# A nanobody against the strand and helices of a glutaredoxin

A surface that mixes oily side chains with charged ones poses a double problem: a binder must cover the nonpolar parts while giving partners to the polar groups it buries. Glutaredoxin-1 from Toxocara canis presented such a site, where a phenylalanine-bearing strand lay beside helices carrying leucine, aspartate and arginine.

Target sequence: MSGAKKFVDTLVANRKVVVFLKATCPYSAKARSAISSFALKKNAVEWIDLNGRSDAANIQDYLLKITGARTVPRVFIGGKFFGGGDDTVSAKENGLLADTLRSVGAI

Starting nanobody: QVQLVESGGGLVQPGGSLRLSCAASGFISEILLMGWYRQAPGKQRELVARFLNPGSTNYADSVKGRFTISGDNAKNTVYLQMNSLKPEDTAVYYCNAFIRRPRPGGGFDEYWGQGTQVTVSS

Computed backbone of the complex, before any changes:
Amino acid sequence: MSGAKKFVDTLVANRKVVVFLKATCPYSAKARSAISSFALKKNAVEWIDLNGRSDAANIQDYLLKITGARTVPRVFIGGKFFGGGDDTVSAKENGLLADTLRSVGAI
Amino acid sequence: QVQLVESGGGLVQPGGSLRLSCAASGFISEILLMGWYRQAPGKQRELVARFLNPGSTNYADSVKGRFTISGDNAKNTVYLQMNSLKPEDTAVYYCNAFIRRPRPGGGFDEYWGQGTQVTVSS
Repeated sequence: MSGAKKFVDTLVANRKVVVFLKATCPYSAKARSAISSFALKKNAVEWIDLNGRSDAANIQDYLLKITGARTVPRVFIGGKFFGGGDDTVSAKENGLLADTLRSVGAI
Repeated sequence: QVQLVESGGGLVQPGGSLRLSCAASGFISEILLMGWYRQAPGKQRELVARFLNPGSTNYADSVKGRFTISGDNAKNTVYLQMNSLKPEDTAVYYCNAFIRRPRPGGGFDEYWGQGTQVTVSS
């Protein structure tokens, strides 16, 4: 738990965009597609695939604590929780995603 | 239940000014974005301005330099200062907000106000 907390908090605080995902998850794929449809600056997005990580369950327990769900994807922009997969797709369609990405210099 | 209430509309001559206000009421967990849209008769609703924070605003090209959006986080309120008004600015102006959903799982819901009429006419 403390290792997962430190890992997640450090990453979220020091990156423009952080996405916790599982490559096998359709909702994760939709969120990745939505974010990747923009002209992202180099290294703007940190993609954390939980598949194959020995600490995946600890990370998801911490994500549950700070976002309210263990589910993936968990999308963070500008150090704040943004939303899940459906939220991210909806935000692309209505302009919220573009505005939020621009506000942190990710595009 | 969250409600958005617009105020400040009215009739004004070309070149005049108006200040619109939009207040969010009810249980407000976190406002992600507030903004203004407008709709003239027979036309589609269009973006006017969006406010995420003082350093992050977005304006339609047609209003840049004339309109300023600002927010007061303590009052859950956004303002639209409208200067150098033109007849083509005549429309119903709608407040829009994205507010964090309070239930587990995160995310947000979109809200719209009822609108306030702005008429620019000599």

All structures and binding effects here came from computation, and none from experiment. Residues were numbered sequentially along each chain, without an antibody numbering scheme. In each round, a script made replacements in the best binder so far, called the reference.

## The CDR2 and CDR3 contacts

Round 1 combined p.Ser56Asp and p.Gly106Phe. The binder's Ser56 had rested on target Ser103, while Gly106 had grazed target Thr67, Phe81 and Asp87. As I read the prediction, the pair was a large loss for binding. No reliable pose emerged. An added charge or a ring crowding the loop could have been responsible.

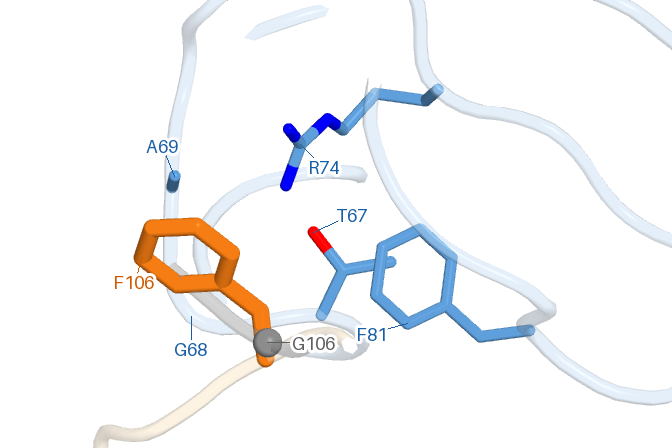
The replacement p.Gly106Phe is shown near target Thr67, Arg74 and Phe81, with the old side chain gray, the new one orange and target residues blue. These views use one predicted model apiece and draw its polar contacts as dashes; a bond that most other predictions lack is treated as absent in the text.

Round 2 brought p.Leu52Asp, p.Phe98Met and p.Gly105Thr. Leu52 had lain against target Asp99, Phe98 against target Asn94 and Leu96, and the Gly105 backbone had hydrogen-bonded to target Arg74. The model expected binding to fall steeply, and could not place the variant with confidence. Repulsion between the new aspartate and target Asp99 was one plausible cause among several.

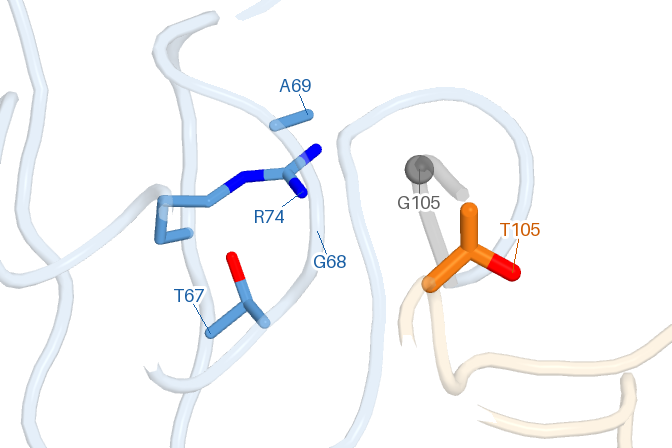
The replacement p.Gly105Thr is shown near target Thr67, Gly68 and Arg74.

Round 3 tested p.Arg50Asp, p.Pro104Gly and p.Gly107His. Arg50 had formed a salt bridge with target Asp99, hydrogen-bonded to the target's Asn94 backbone and touched its Gly95. Pro104 had met target Gly68, and Gly107 had brushed target Asp87. Predicted binding strength seemed far lower than for the reference, and the pose was uncertain. An acid facing target Asp99 may again have been unfavorable, though the loop changes could also have contributed.

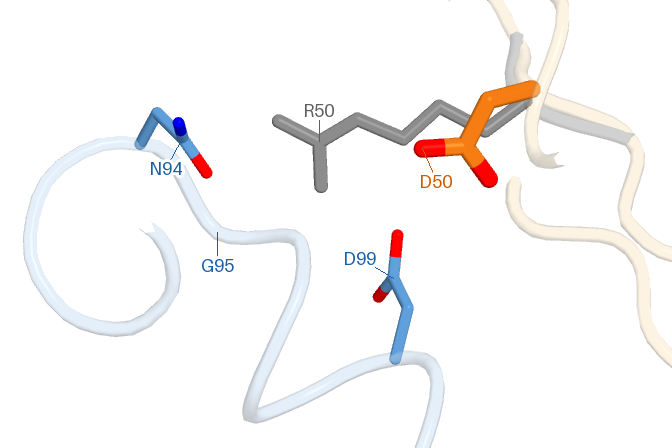
The replacement p.Arg50Asp is overlaid on the earlier pose, near target Asn94, Gly95 and Asp99.

Round 4 paired p.Ser56Leu, at the contact with target Ser103, with p.Arg100Val. The binder's Arg100 had leaned on target Phe81 and hydrogen-bonded to the backbone of target Phe81 and Phe82. The prediction: a much worse binder, with no dependable pose. Valine has no side-chain donor for those bonds, which offered a likely but unisolated explanation.

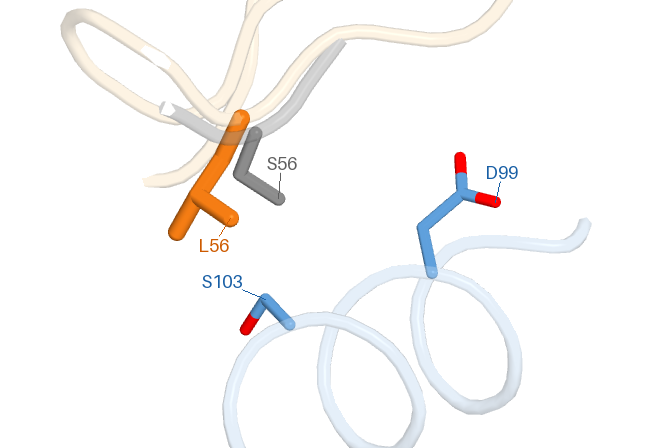
The replacement p.Ser56Leu is overlaid on the earlier pose, near target Asp99 and Ser103.

Round 5 introduced p.Arg50Asn, p.Asn58Val and p.Pro104Thr. Arg50 had held its salt bridge to target Asp99, which Asn58 only skimmed, and Pro104 had touched target Gly68. Modelled binding of the target improved, and this variant became the reference.

The binder shifted position. Its Val58 settled against target Arg102 and Ser103, Asn50 only brushed target Asp99 and Ser103, and Thr104 made no lasting contact. The backbones of binder Leu32 and Leu52 gained hydrogen bonds to target Lys80, and Leu32 reached target Phe82. The binder's Glu30 lost its salt bridge to target Lys80, while Phe98 left target Asn94 and Phe108 left target Asp87. New packing and backbone bonds apparently outweighed the lost ion pairs, which often contribute little when exposed to water. No single replacement could take the credit.

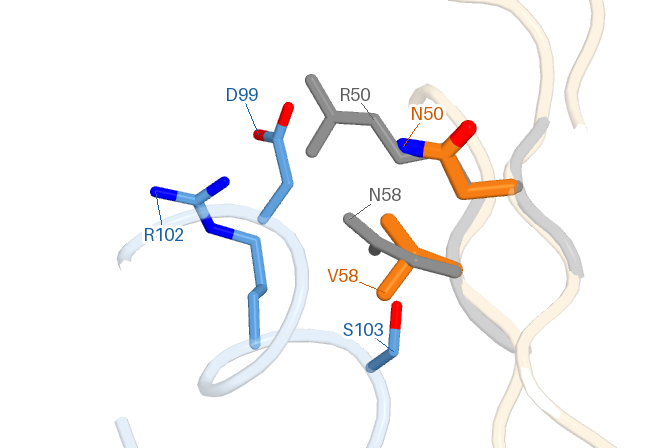
The replacements p.Arg50Asn and p.Asn58Val are shown near target Asp99, Arg102 and Ser103, with the old binder overlaid on the new pose.

Round 6 made only p.Thr57His, where threonine had just reached target Ser103. The variant's computed affinity decreased sharply, and no trustworthy pose was found. So light a contact did not explain the result; the β-branched threonine may have supported the shape of CDR2.

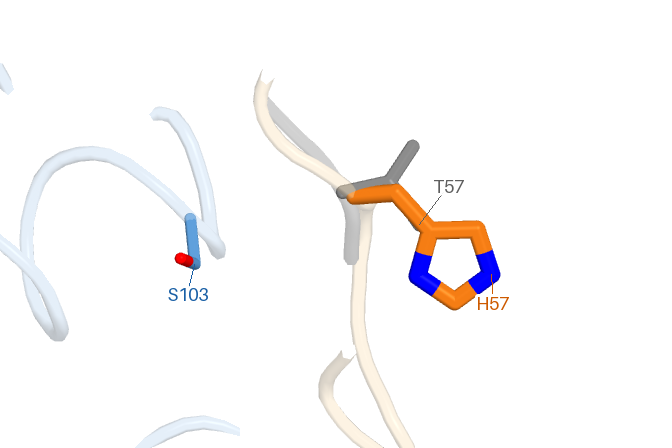
The replacement p.Thr57His is overlaid on the earlier pose, near target Ser103.

## CDR1 and the neighboring loops

Round 7 tried p.Ile31Phe, at a residue in glancing contact with target Lys80. To my eye, the calculation made this a heavy loss for binding. The complex could not be placed reliably. The contacts gave no clear reason, although a ring might have disturbed the packing of CDR1 itself.

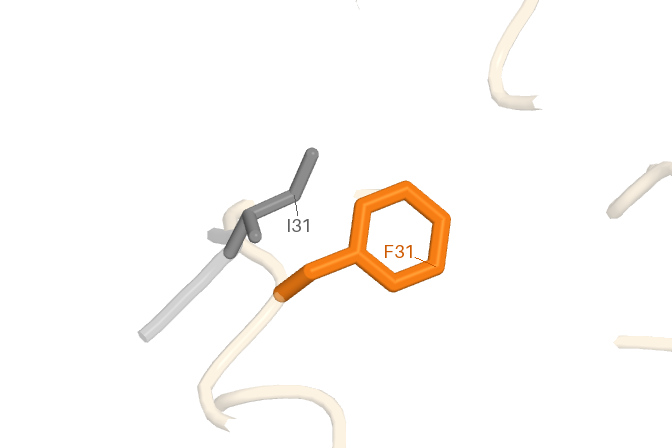
The replacement p.Ile31Phe is shown, with no target residue close enough to be drawn.

Round 8 joined p.Arg100Tyr to p.Gly107Met. Arg100 had pressed on target Phe81 and bonded to its backbone, and the Gly107 backbone had hydrogen-bonded to target Asp87. For this pair, the model expected binding to drop a long way, and it offered no credible pose. Tyrosine probably could not reproduce arginine's hydrogen bonding, and methionine may have restricted the loop.

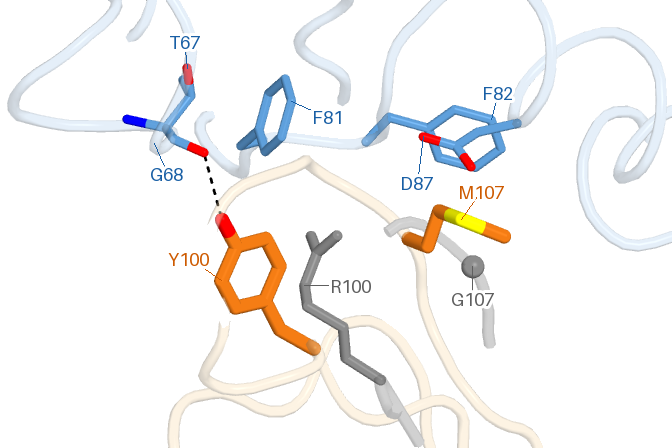
The replacements p.Arg100Tyr and p.Gly107Met are shown near target Phe81, Phe82 and Asp87.

Round 9 applied p.Ser56Glu and p.Phe108Thr. Ser56 had sat against target Ser103 and Val104, and Phe108 against target Leu96. Computed binding strength appeared well below that of the reference, with the pose unresolved. A charge beside a valine or reduced cover for a leucine could each have been costly.

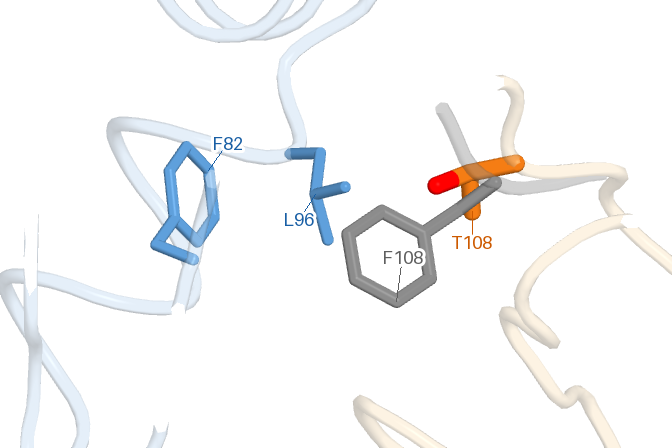
The replacement p.Phe108Thr is overlaid on the earlier pose, near target Phe82 and Leu96.

Round 10 made the single replacement p.Leu32Met. Leu32 had contacted target Phe82 and Leu96 and bonded through its backbone to target Lys80. The forecast: a better binder, which became the reference.

Met32 kept both nonpolar contacts. The backbone bonds from binder positions 32 and 52 to target Lys80 disappeared, and one from Ile31 appeared. The binder's Leu33 gained contact with target Asp99, and Phe98 regained target Asn94. Methionine's flexible, unbranched chain probably fitted the same hydrophobic patch while letting its neighbors settle.

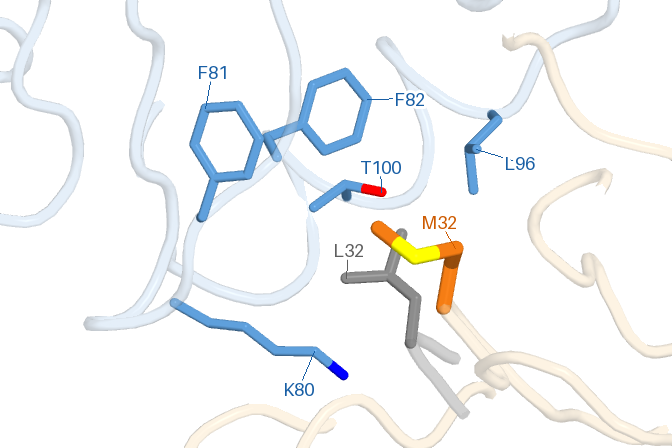
The replacement p.Leu32Met is shown near target Lys80, Phe82 and Leu96.

Round 11 combined p.Ser56Leu, p.Phe98Thr and p.Gly107Tyr. Ser56 had touched target Ser103 and Val104, Phe98 had covered target Asn94 and Leu96, and the Gly107 backbone had bonded to target Asp87. Predicted binding deteriorated severely, leaving no convincing pose. Two small residues had grown and an aromatic one had shrunk, so either crowding or lost packing was possible.

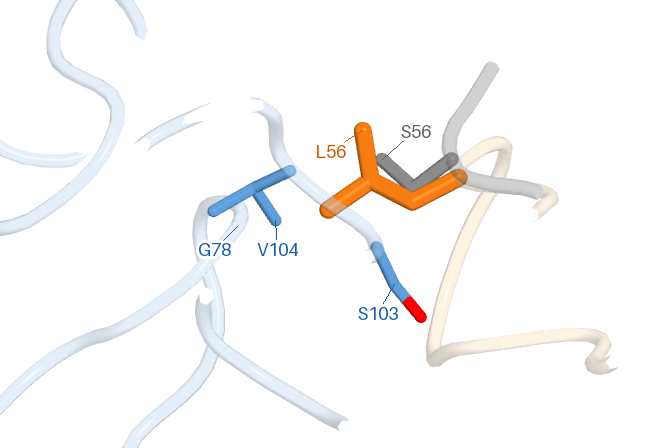
The replacement p.Ser56Leu is overlaid on the earlier pose, near target Gly78, Ser103 and Val104.

Round 12 tested p.Met32Arg with p.Phe98Gly. Both original residues had touched target Leu96, with Met32 also meeting target Phe82 and Phe98 meeting target Asn94. The variant's modelled affinity decreased greatly, and its placement was doubtful. Adding a charge and removing a ring presumably left this hydrophobic patch without suitable cover.

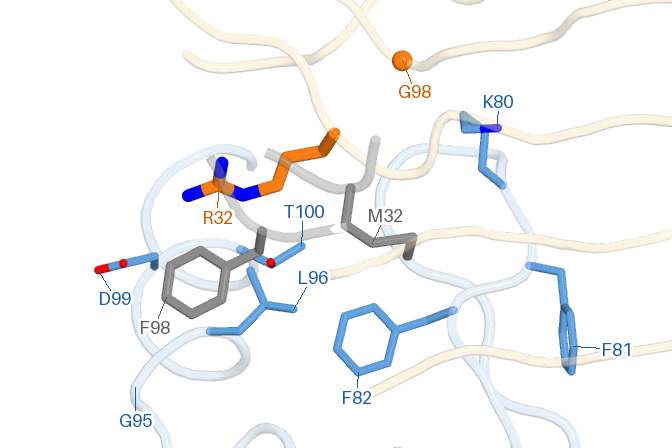
The replacements p.Met32Arg and p.Phe98Gly are shown near target Phe82, Leu96 and Asp99.

## CDR3 along the strand and helices

Round 13 isolated p.Arg100Glu. In this reference, Arg100 had bonded to the backbone of target Phe81 and Phe82 and formed a salt bridge with target Asp87. In my reading, the prediction was a major loss for binding. No secure pose remained. Glutamate cannot donate hydrogen bonds to backbone carbonyls and would be expected to repel target Asp87. Like the valine and tyrosine variants, it suggested a need for arginine's long, positively charged donor.

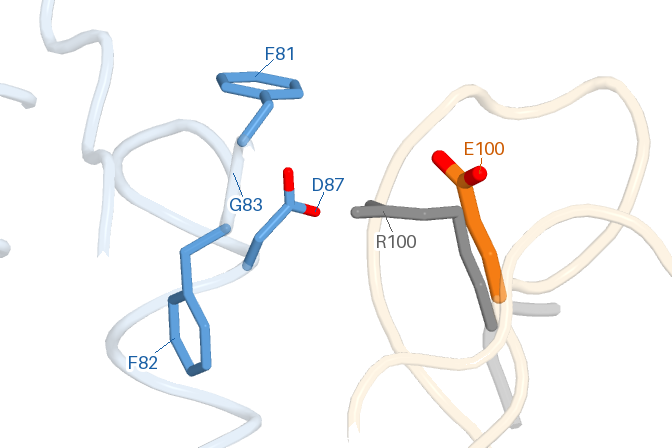
The replacement p.Arg100Glu is shown near target Phe81, Phe82 and Asp87.

Round 14 brought p.Leu52Thr, p.Gly106Ala and p.Phe108Val. Leu52 had lain on target Thr100 and Ser103, Gly106 had skirted target Asp87, and Phe108 had spanned target Asp87, Ala91 and Leu96. The model expected binding to fall far, and settled on no firm pose. The shorter side chains at 52 and 108 may have left gaps, though the alanine could not be excluded as a cause.

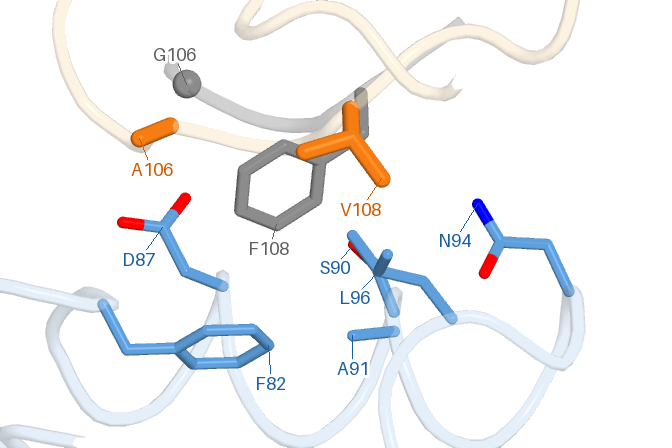
The replacements p.Phe108Val and p.Gly106Ala are overlaid on the earlier pose, near target Asp87, Ala91 and Leu96.

Round 15 paired p.Arg101Gly and p.Pro102Ala, at binder positions with no persistent target contact. Predicted binding strength seemed higher than for the reference, and the variant took its place.

Neither new residue made steady contact either. Elsewhere, binder Met32 gained target Lys80 and Thr100 while leaving Leu96, and Leu33 also reached target Thr100. Binder Leu52 lost target Thr100, and Ser56 lost target Ser103. Direct contacts did not explain the gain; a more pliable CDR3 may have let the other loops seat differently.

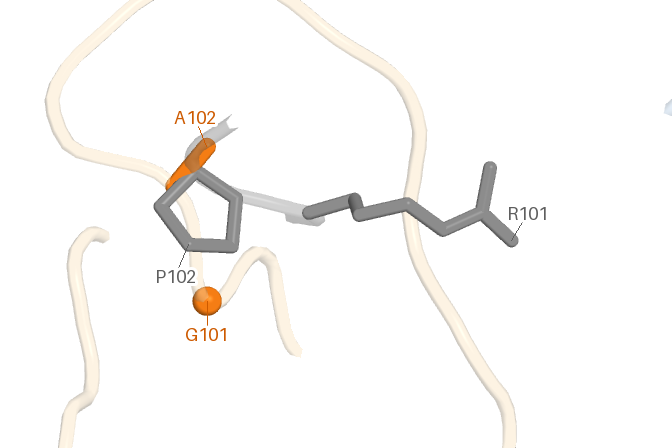
The replacements p.Arg101Gly and p.Pro102Ala are shown with the old binder overlaid on the new pose and no target residue close enough to be drawn.

Round 16 introduced p.Asn53Gln, p.Phe98Ser and p.Gly107Val. Asn53 had hydrogen-bonded to the backbone of target Gly78, Phe98 had rested on target Leu96, and Gly107 had grazed target Asp87. The computed verdict: a far worse binder. The pose moved, and none of the new residues held a steady contact. Binder Leu33 lost target Leu96 and Thr100, and Arg100 no longer lay against target Phe81. The combined changes seemed to have unseated the binder from its hydrophobic patch.

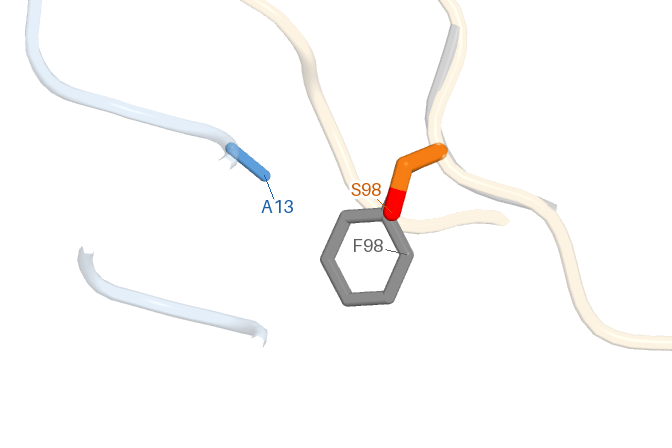
The replacement p.Phe98Ser is shown near target Ala13, with the old binder overlaid on the new pose.

Round 17 applied p.Phe98Trp, p.Arg100Ser and p.Phe108His. Both phenylalanines had touched target Leu96, Phe108 had also met target Phe82, and Arg100 had gripped the backbone of target Phe81 and Phe82. Modelled binding deteriorated markedly.

Trp98 contacted target Asn94 and Leu96, His108 retained only target Leu96, and Ser100 had no stable partner. Binder Glu30 lost target Lys80, and Met32 and Leu33 lost target Thr100. Rings over the leucine apparently could not compensate for the missing arginine bonds, though the replacements were not separated.

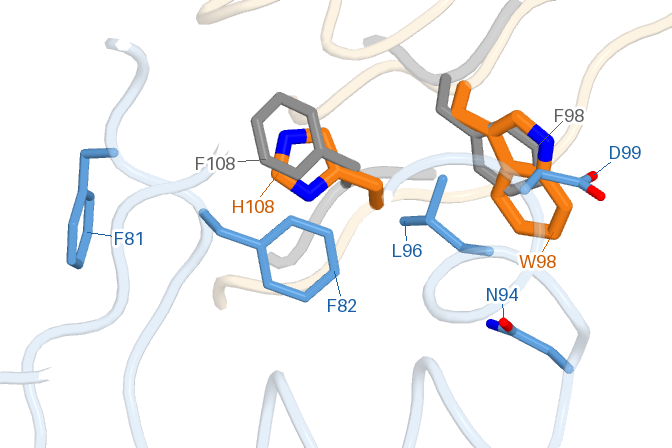
The replacements p.Phe108His and p.Phe98Trp are shown near target Phe82, Asn94 and Leu96.

## The interface as a whole

The best design came from round 15 and carried p.Leu32Met, p.Arg50Asn, p.Asn58Val, p.Arg101Gly, p.Pro102Ala and p.Pro104Thr. It was predicted to bind far better than the starting nanobody, with a confidently modelled interface.

Final nanobody: QVQLVESGGGLVQPGGSLRLSCAASGFISEIMLMGWYRQAPGKQRELVANFLNPGSTVYADSVKGRFTISGDNAKNTVYLQMNSLKPEDTAVYYCNAFIRGARTGGGFDEYWGQGTQVTVSS

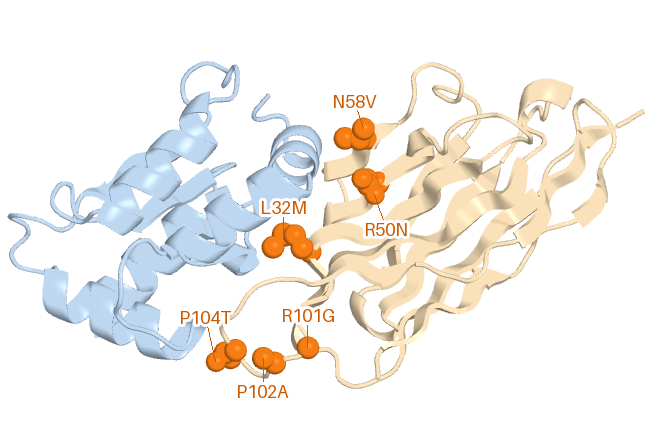
The final complex is shown with the target pale blue, the binder pale orange and the side chains that differ from the start as orange spheres.

The predictions favored hydrophobic cover for target Phe82, Leu96 and Thr100, supplied by the binder's flexible Met32, its Leu33 and the rings of Phe98 and Phe108. Binder Leu52 and Val58 extended the packing along the target helix from Arg102 to Val104, with the small Ser56 alongside.

They also favored hydrogen bonds along the target's strand and nearby loop. Binder Arg100 bonded to the backbone of target Phe81 and Phe82, the backbones of binder Ile31 and Leu52 met target Lys80, and binder Asn53 reached the backbone of target Gly78. The starting salt bridges to target Lys80 and Asp99 appeared dispensable, and small residues at binder positions 101 and 102 were favored as a pair.

The clearest changes to avoid, each tested alone, were an acid at binder position 100 and a ring at 31 or 57. Evidence from combined replacements also argued, less firmly, against acids facing target Asp99, smaller side chains at binder positions 52, 98 and 108, and enlargement of binder Ser56 or the glycines at 105 to 107.